The target is a bacterial glutaredoxin domain-containing protein.

Target sequence: MHMTGYKKIAVVTRLEIGCRISETDGLEIGMADIPIVYTLTVCPACDLLRETWRREGVDYEERRVDQSQDTLDEALDYGDSVPIILYPDGKVEIGFQGKTG

Starting nanobody, numbered sequentially rather than by an antibody scheme: EVQLVESGGRLVRTGGSLRLSCAASGYTFSNYYDGWFRQAPGKEREVVAAISSSGSTTWYADSVKGRFTISRDNAKNTVYLQMNSLKPEDTAVYYCARLVRKSGGYKLSGLKLYWGQGTQVTVSS

Predicted starting complex, target first:
Amino acid sequence: MHMTGYKKIAVVTRLEIGCRISETDGLEIGMADIPIVYTLTVCPACDLLRETWRREGVDYEERRVDQSQDTLDEALDYGDSVPIILYPDGKVEIGFQGKTG
Amino acid sequence: EVQLVESGGRLVRTGGSLRLSCAASGYTFSNYYDGWFRQAPGKEREVVAAISSSGSTTWYADSVKGRFTISRDNAKNTVYLQMNSLKPEDTAVYYCARLVRKSGGYKLSGLKLYWGQGTQVTVSS
């Protein structure tokens, strides 16, 4: 990717998601109603997210990569460190408050 | 390489107690943590409890918090799950799992997960 036009990509992403890609990308990024978070069960950075979002009342779907090989394989398509956060608008974030693991 | 053998599952009445054991053997890697998972008929496998290799950090599912206790005896390479105040919804096959680091760092690609064969816990009303 030629990382040009970050601002343009953000604006087009909202419009194009609504128009073209809900089925064709096969990606579920941006189509979920709440964030999806890939985690490990024993993971301090994941615990920070769990406690922070529980306290703030933020709903999310947790997918623990130590629960199945399929879940680990899904997470590896996005990143190699947890937590991995998939936001409803399609943004992917690795880590929480600057922390991973 | 790593073998895990669960034991202790049996039939108990509601309100009863049971202790599960998981004996680990085989070649040693850098152990990261161990966990207990369960799978009830027709349901997906779910994590119940986990413990770090040192024993200093534990985690519990909300459904078992206050009733179950995970512990370990590193001299015996054994992990335990003490289950108190058992309910019919705790009926499941219980699996122990060990997460190890096969390569350096904490990257997901360097982790390997080993499973035992499971032990049946049945809680009758």

Every structure and binding outcome here is a computational prediction, and none comes from an assay.

Q: Does p.Lys107Arg leave the binder's affinity intact?

A: Yes, predicted affinity is intact. Lys107, in the binder's CDR3 loop, rests against target Asp80. Arginine keeps that contact and adds a salt bridge, but exchanging one positive side chain for another brings no clear benefit. The starting design remains the reference, against which the next mutant is judged.

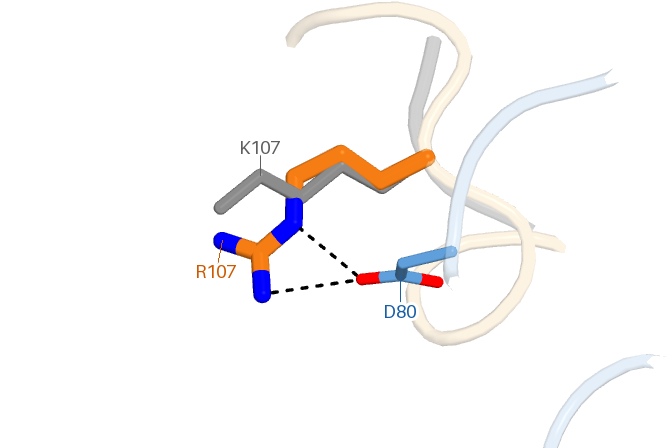
The p.Lys107Arg site beside target Asp80, with the old side chain gray, the new one orange and the target blue. In every panel, a dashed line is a polar contact in that particular model; the text counts only contacts that most of the models share.

Q: What's the effect of p.Ser52Thr on binding?

A: Positive, by prediction. Ser52 in CDR2 has no lasting target contact, whereas threonine, with its extra methyl group, grazes target Val42. Binder Trp115 also settles against target Gln67, so the gain may reflect a small adjustment in overall fit. This mutant becomes the reference.

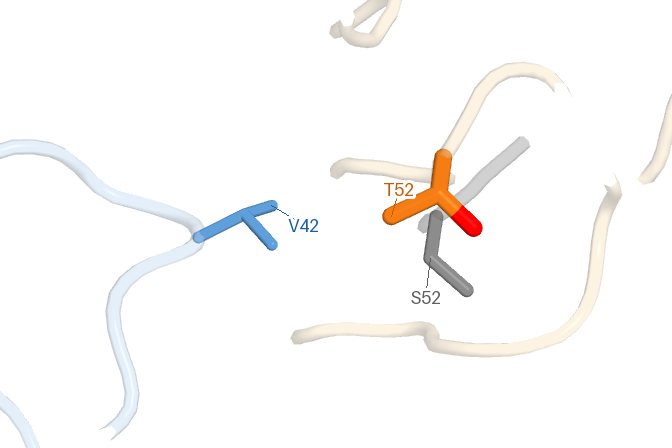
The p.Ser52Thr site with target Val42.

Q: Can I order a mutant with p.Tyr32Val, p.Lys107His and p.Leu113Arg without worrying about losing binding?

A: No, binding is expected to drop sharply. His107 still engages target Asp80, but Val32 gives up a light touch on target Val42, and Arg113 loses leucine's packing against target Asp66. Binder Tyr33 also loses its hydrogen bond to the backbone of target Thr41. The blame cannot be assigned to one mutation, and none is kept.

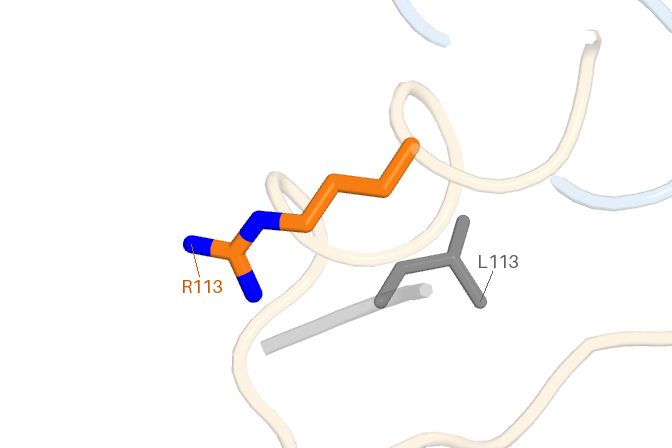
The p.Leu113Arg site, with the old binder overlaid on the new pose and no target residue near enough to draw.

Q: Consider p.Lys107Arg on the reference carrying Thr52. Does it raise, lower or preserve binding?

A: It preserves predicted binding. Arginine again forms a salt bridge with target Asp80, perhaps gaining little because charged groups must shed water to pair. The reference keeps lysine.

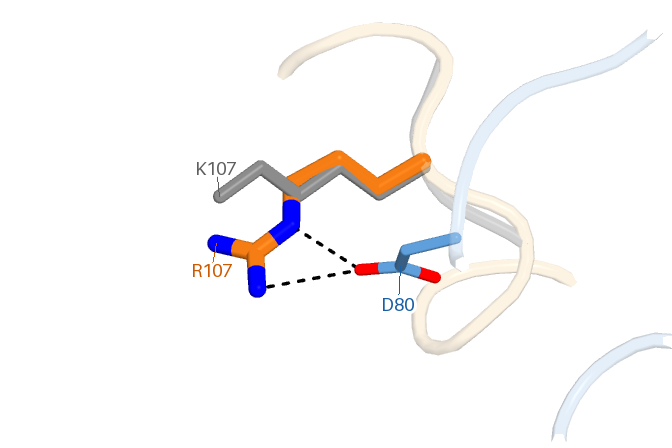
The p.Lys107Arg site next to target Asp80.

Q: Is p.Leu108Val likely to strengthen binding?

A: No, it is predicted to weaken it. Leu108 in CDR3 nestles against target Leu72, Leu76 and Val82 while its backbone hydrogen bonds to target Asp80. Valine retains the backbone bonding but no longer reaches Val82, suggesting that it is too short for this hydrophobic patch. Leucine stays.

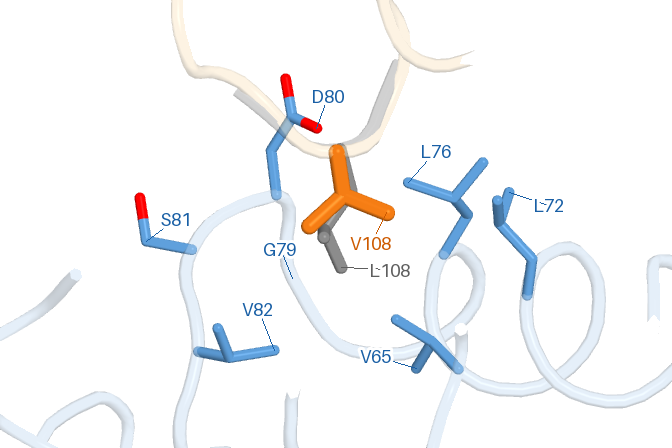
The p.Leu108Val site among target residues including Leu72, Leu76, Asp80 and Val82.

Q: Does p.Leu113Tyr leave affinity intact?

A: No, modelled affinity drops steeply. Tyrosine lies against target Asp66 as this CDR3 leucine does, but the binder's Tyr33, Val47 and Trp115 lose their respective contacts with the target's Thr41 backbone, Arg64 and Gln67. The larger ring may nudge the whole binder out of position. The mutant is discarded.

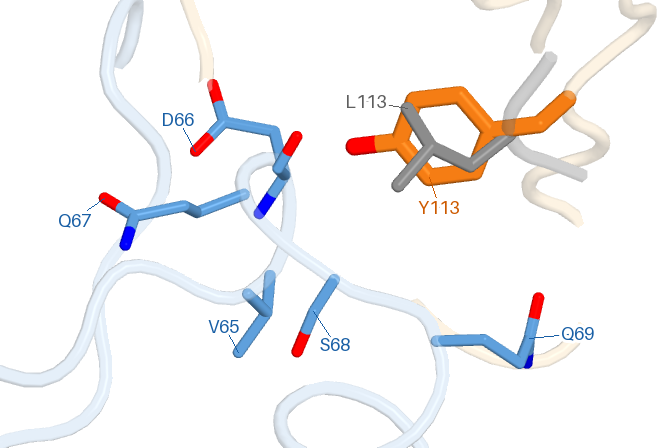
The p.Leu113Tyr site along the target stretch from Val65 to Gln69.

Q: How does p.Leu99Val affect binding?

A: Positively, in the prediction. This CDR3 position trades a faint contact with target Leu40 for one with target Asp66. Elsewhere, binder Tyr32 gains packing against target Val42, and binder Leu113 against target Leu72, so the replacement may let its neighbours sit closer. Val99 joins the reference.

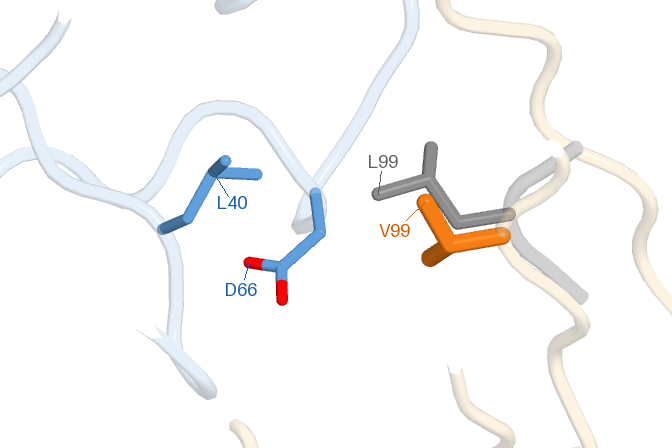
The p.Leu99Val site with target Leu40 and Asp66.

Q: With Val99 in place, can I order p.Lys107Arg without fear of losing binding?

A: Yes, binding is expected to hold steady. Both side chains lean on target Asp80, and this time arginine forms no salt bridge. The reference is unchanged.

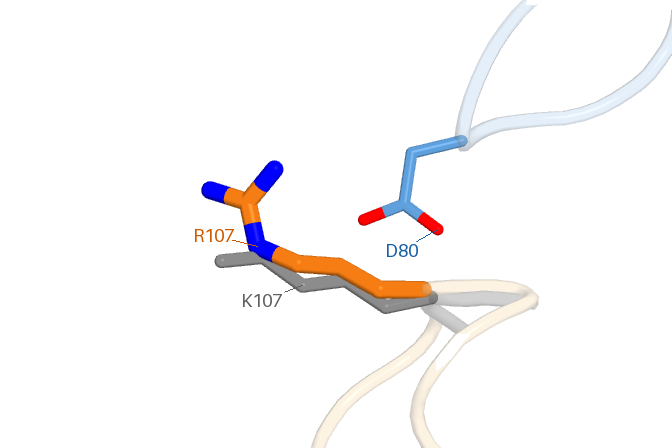
The p.Lys107Arg site and target Asp80.

Q: Consider p.Phe29Asp. Does it raise, lower or preserve binding?

A: It preserves computed binding. Neither residue at this CDR1 position has a stable target contact, which may explain why such different chemistry is tolerated. Binder Tyr32 lets go of target Val42, while binder Leu111 picks up target Leu72. The mutation is not carried forward.

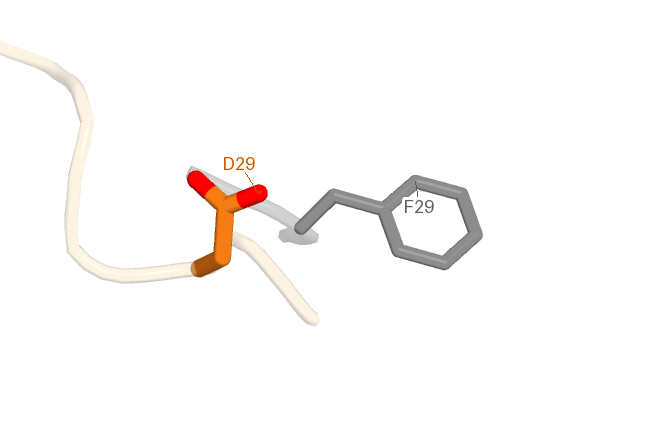
The p.Phe29Asp site, with the old binder superimposed on the new pose and no target residue within drawing range.

Q: Is p.Val99Ile likely to strengthen binding?

A: No, the prediction is neutral. The slightly longer isoleucine makes fuller contact with target Asp66, but extra hydrocarbon against an acidic residue probably offers little. Valine stays.

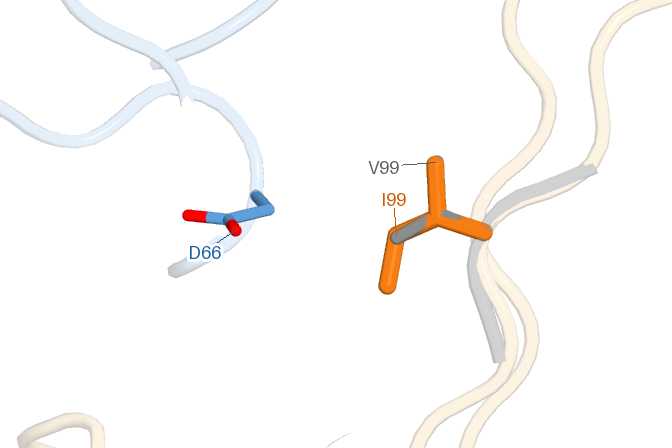
The p.Val99Ile site beside target Asp66.

Q: Does p.Tyr32Ile leave the binder's affinity intact?

A: No, predicted affinity drops. In the reference, Tyr32 of CDR1 lies against target Val42 and hydrogen bonds to its backbone. Isoleucine does neither, and neighbouring binder Tyr33 loses its bond to target Thr41. That indirect loss may matter more, since p.Phe29Asp sheds the same Val42 contacts without penalty. Tyrosine is retained.

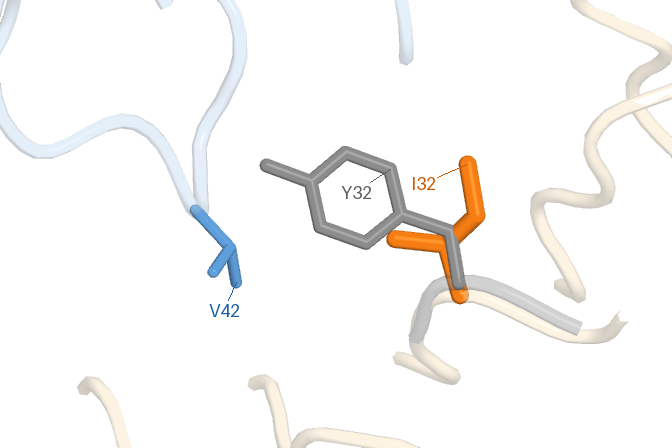
The p.Tyr32Ile site with target Val42.

Q: What's the combined effect of p.Phe29Ser, p.Arg101Phe and p.Lys107Arg?

A: Positive, as modelled. In CDR3, Phe101 meets the hydrophobic target Leu40, where Arg101 has no steady partner, and Arg107 adds a hydrogen bond to target Ser81. Ser29 stays off the interface. Binder Tyr106 gains contact with target Cys43, although binder Tyr32 releases target Val42. Phe101 is a plausible source of the gain, given that p.Lys107Arg alone is neutral, but no mutant isolates it. All three enter the reference.

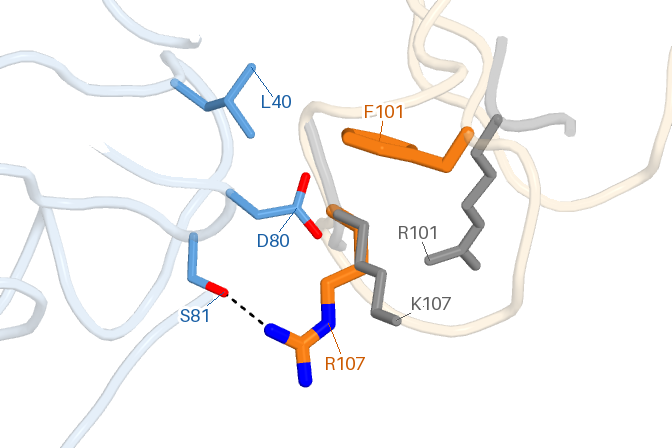
The p.Lys107Arg and p.Arg101Phe sites with target Leu40, Asp80 and Ser81.

Q: Can I order p.Ala50Arg, p.Arg107Tyr and p.Ser109Arg together without worrying about binding?

A: No, binding is predicted to drop. Arg50 in CDR2 gains a salt bridge to target Asp66, but Tyr107 lacks the bond to target Ser81, and Arg109 holds target Asp80 only through its own backbone, without serine's side-chain bond. Binder Tyr33 again loses its bond to target Thr41. The new charge pair apparently cannot offset these losses, and the reference stands.

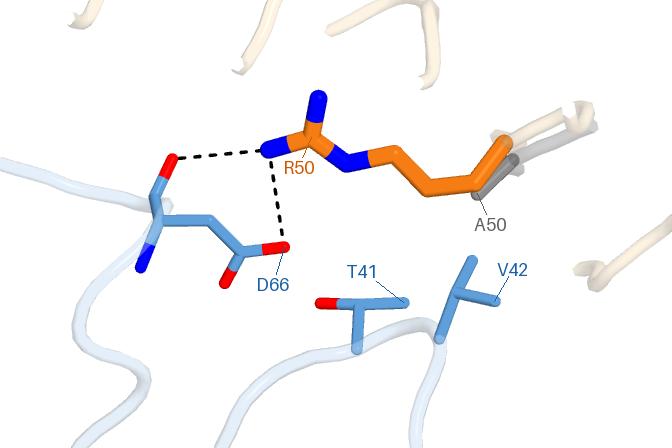
The p.Ala50Arg site with target Thr41, Val42 and Asp66.

Q: Consider p.Ala50Trp, p.Tyr106Phe and p.Leu108Ile together. Do they raise, lower or preserve binding?

A: They lower predicted binding greatly. Ile108 keeps leucine's contacts, but Phe106 only brushes target Leu40, whereas Tyr106 rests on target Leu40, Cys43 and Gly101. Bulky Trp50 presses on target Thr41 and Val42, and binder Tyr33 loses its bond to Thr41. Crowding and the missing hydroxyl are both plausible causes, which this mutant cannot separate. None of the mutations is kept.

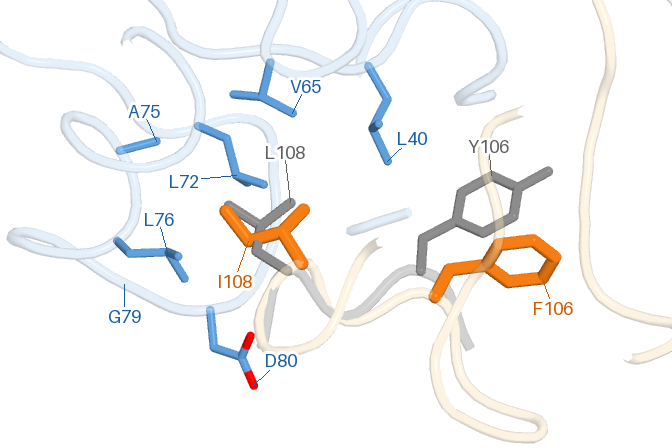
The p.Leu108Ile and p.Tyr106Phe sites with target residues including Leu40, Leu72, Leu76 and Asp80.

Q: Is p.Leu111Met likely to strengthen binding?

A: No, it is computed to be neutral. Leu111 in CDR3 touches target Leu72, and flexible methionine also reaches target Leu40, Val65 and Asp66. Meanwhile, binder Tyr106 exchanges target Cys43 and Gly101 for Val42, which may cancel any gain. Either hydrophobic residue seems to serve, and leucine stays.

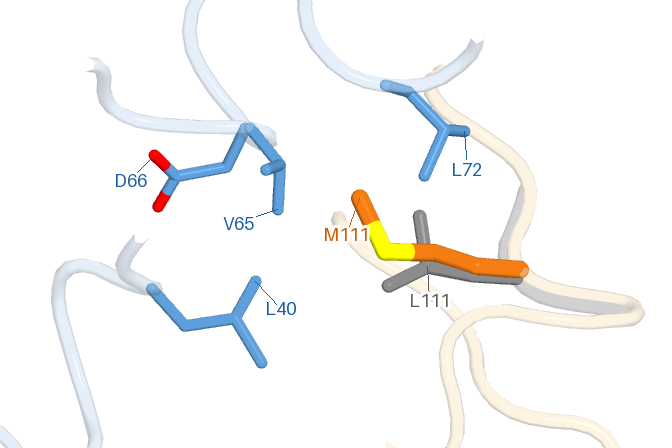
The p.Leu111Met site among target Leu40, Val65, Asp66 and Leu72.

Q: Does p.Leu111Arg leave affinity intact?

A: No, predicted affinity falls sharply. Arginine still touches target Leu72 and adds a hydrogen bond to the backbone of target Val65, but binder Leu113 parts from target Asp66. Binder Tyr106 changes partners just as it does with methionine, so the likelier problem is a charge placed in hydrophobic surroundings. The mutant is set aside.

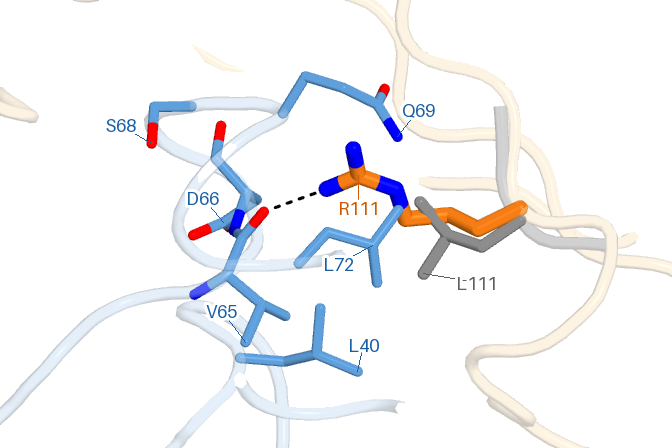
The p.Leu111Arg site with target residues including Leu40, Val65, Asp66 and Leu72.

Q: What's the effect of p.Ala50Leu on binding?

A: Negative, and the predicted loss is large. Ala50 only skims target Thr41 and Val42. Leucine bears more firmly on Thr41, while binder Tyr33 loses its bond to that residue and binder Leu108 loses target Leu40. This single mutation suggests there is little spare room here, consistent with the mutants containing Arg50 or Trp50. Alanine stays.

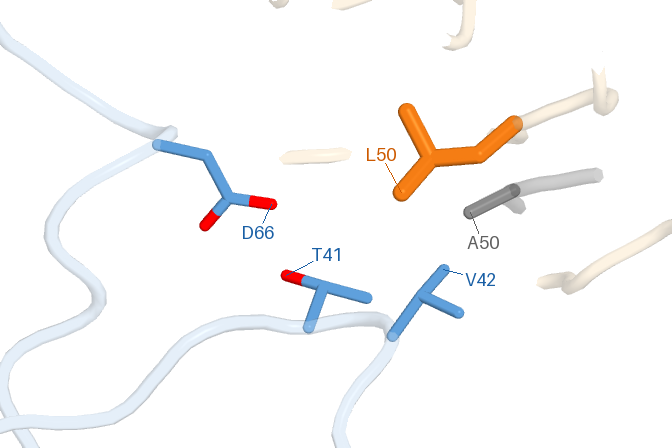
The p.Ala50Leu site beside target Thr41, Val42 and Asp66.

Q: Can I order a mutant with p.Tyr33Gln, p.Leu108Ile and p.Leu111Asp without risking binding?

A: No, binding is expected to fall a long way. Gln33 in CDR1 bonds to the backbone of target Val42 but lacks tyrosine's bonds to target Thr41 and Asp66. Asp111 leaves target Leu72, and although Ile108 stays on the hydrophobic patch, CDR3 loses part of its hold on target Asp80. Removing the tyrosine and adding a charge could each contribute. The reference is retained.

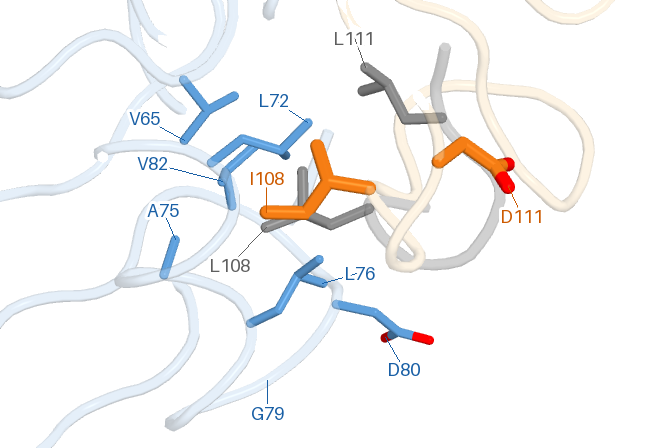
The p.Leu108Ile and p.Leu111Asp sites with target residues including Val65, Leu72, Leu76, Asp80 and Val82.

Q: Consider p.Ser54Asp, p.Lys102Glu and p.Arg107Lys together. Do they raise, lower or preserve binding?

A: They preserve modelled binding. Positions 54 in CDR2 and 102 in CDR3 make no persistent target contact before or after, which probably explains why acidic residues are tolerated. Lys107 still rests on target Asp80, and the lost bond to target Ser81 appears dispensable. The mutations are not adopted.

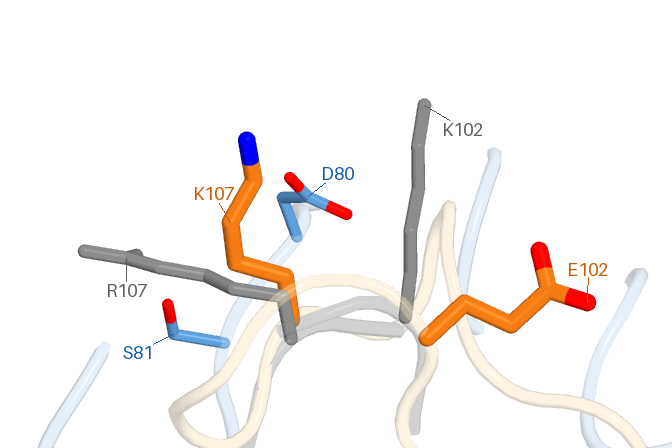
The p.Arg107Lys and p.Lys102Glu sites with target Asp80 and Ser81.

The best design overall carries p.Phe29Ser, p.Ser52Thr, p.Leu99Val, p.Arg101Phe and p.Lys107Arg. It is predicted to bind far better than the starting nanobody, and its interface is modelled with confidence.

Final sequence: EVQLVESGGRLVRTGGSLRLSCAASGYTSSNYYDGWFRQAPGKEREVVAAITSSGSTTWYADSVKGRFTISRDNAKNTVYLQMNSLKPEDTAVYYCARVVFKSGGYRLSGLKLYWGQGTQVTVSS

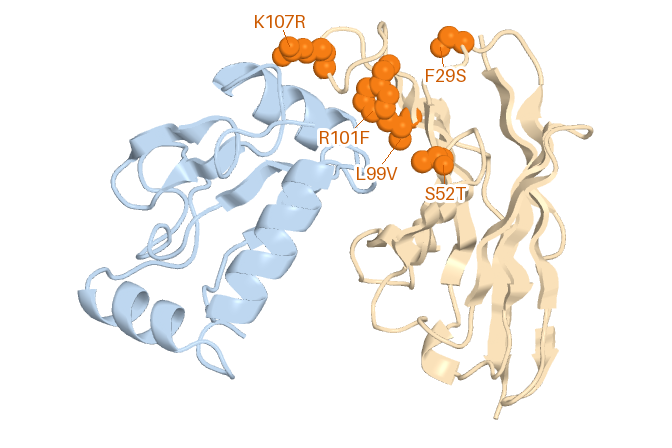
The whole final complex, with the target pale blue, the binder pale orange and side chains that differ from the start shown as orange spheres.

The predictions favor a binder that covers the target's Leu40, Leu72, Leu76 and Val82 with hydrophobic CDR3 side chains. Binder position 108 does better with leucine's reach than with valine, and position 111 accepts leucine or methionine. Binder Phe101 and Tyr106 supply aromatic contact with target Leu40, though neither is tested alone. Target Asp80 is held by the backbone of binder Leu108 and by binder Ser109, while either lysine or arginine serves at binder position 107.

The predictions also favor keeping binder Tyr33 hydrogen bonded to target Asp66 and the Thr41 backbone, since every mutant that loses the Thr41 bond fares worse. Modest side chains suit the binder elsewhere: alanine at 50, threonine at 52, valine or isoleucine at 99, and leucine at 113. Binder Phe37, Arg45, Val47, Trp59 and Trp115 complete the interface along target Arg64 to Gln67, with no alternatives tested.

The changes to avoid on the binder are bulk at 50, tyrosine at 113, isoleucine at 32, shortening at 108, and arginine, or probably any charge, at 111. In these predictions, an added salt bridge or hydrogen bond counts for less than preserving the fit of the surrounding interface.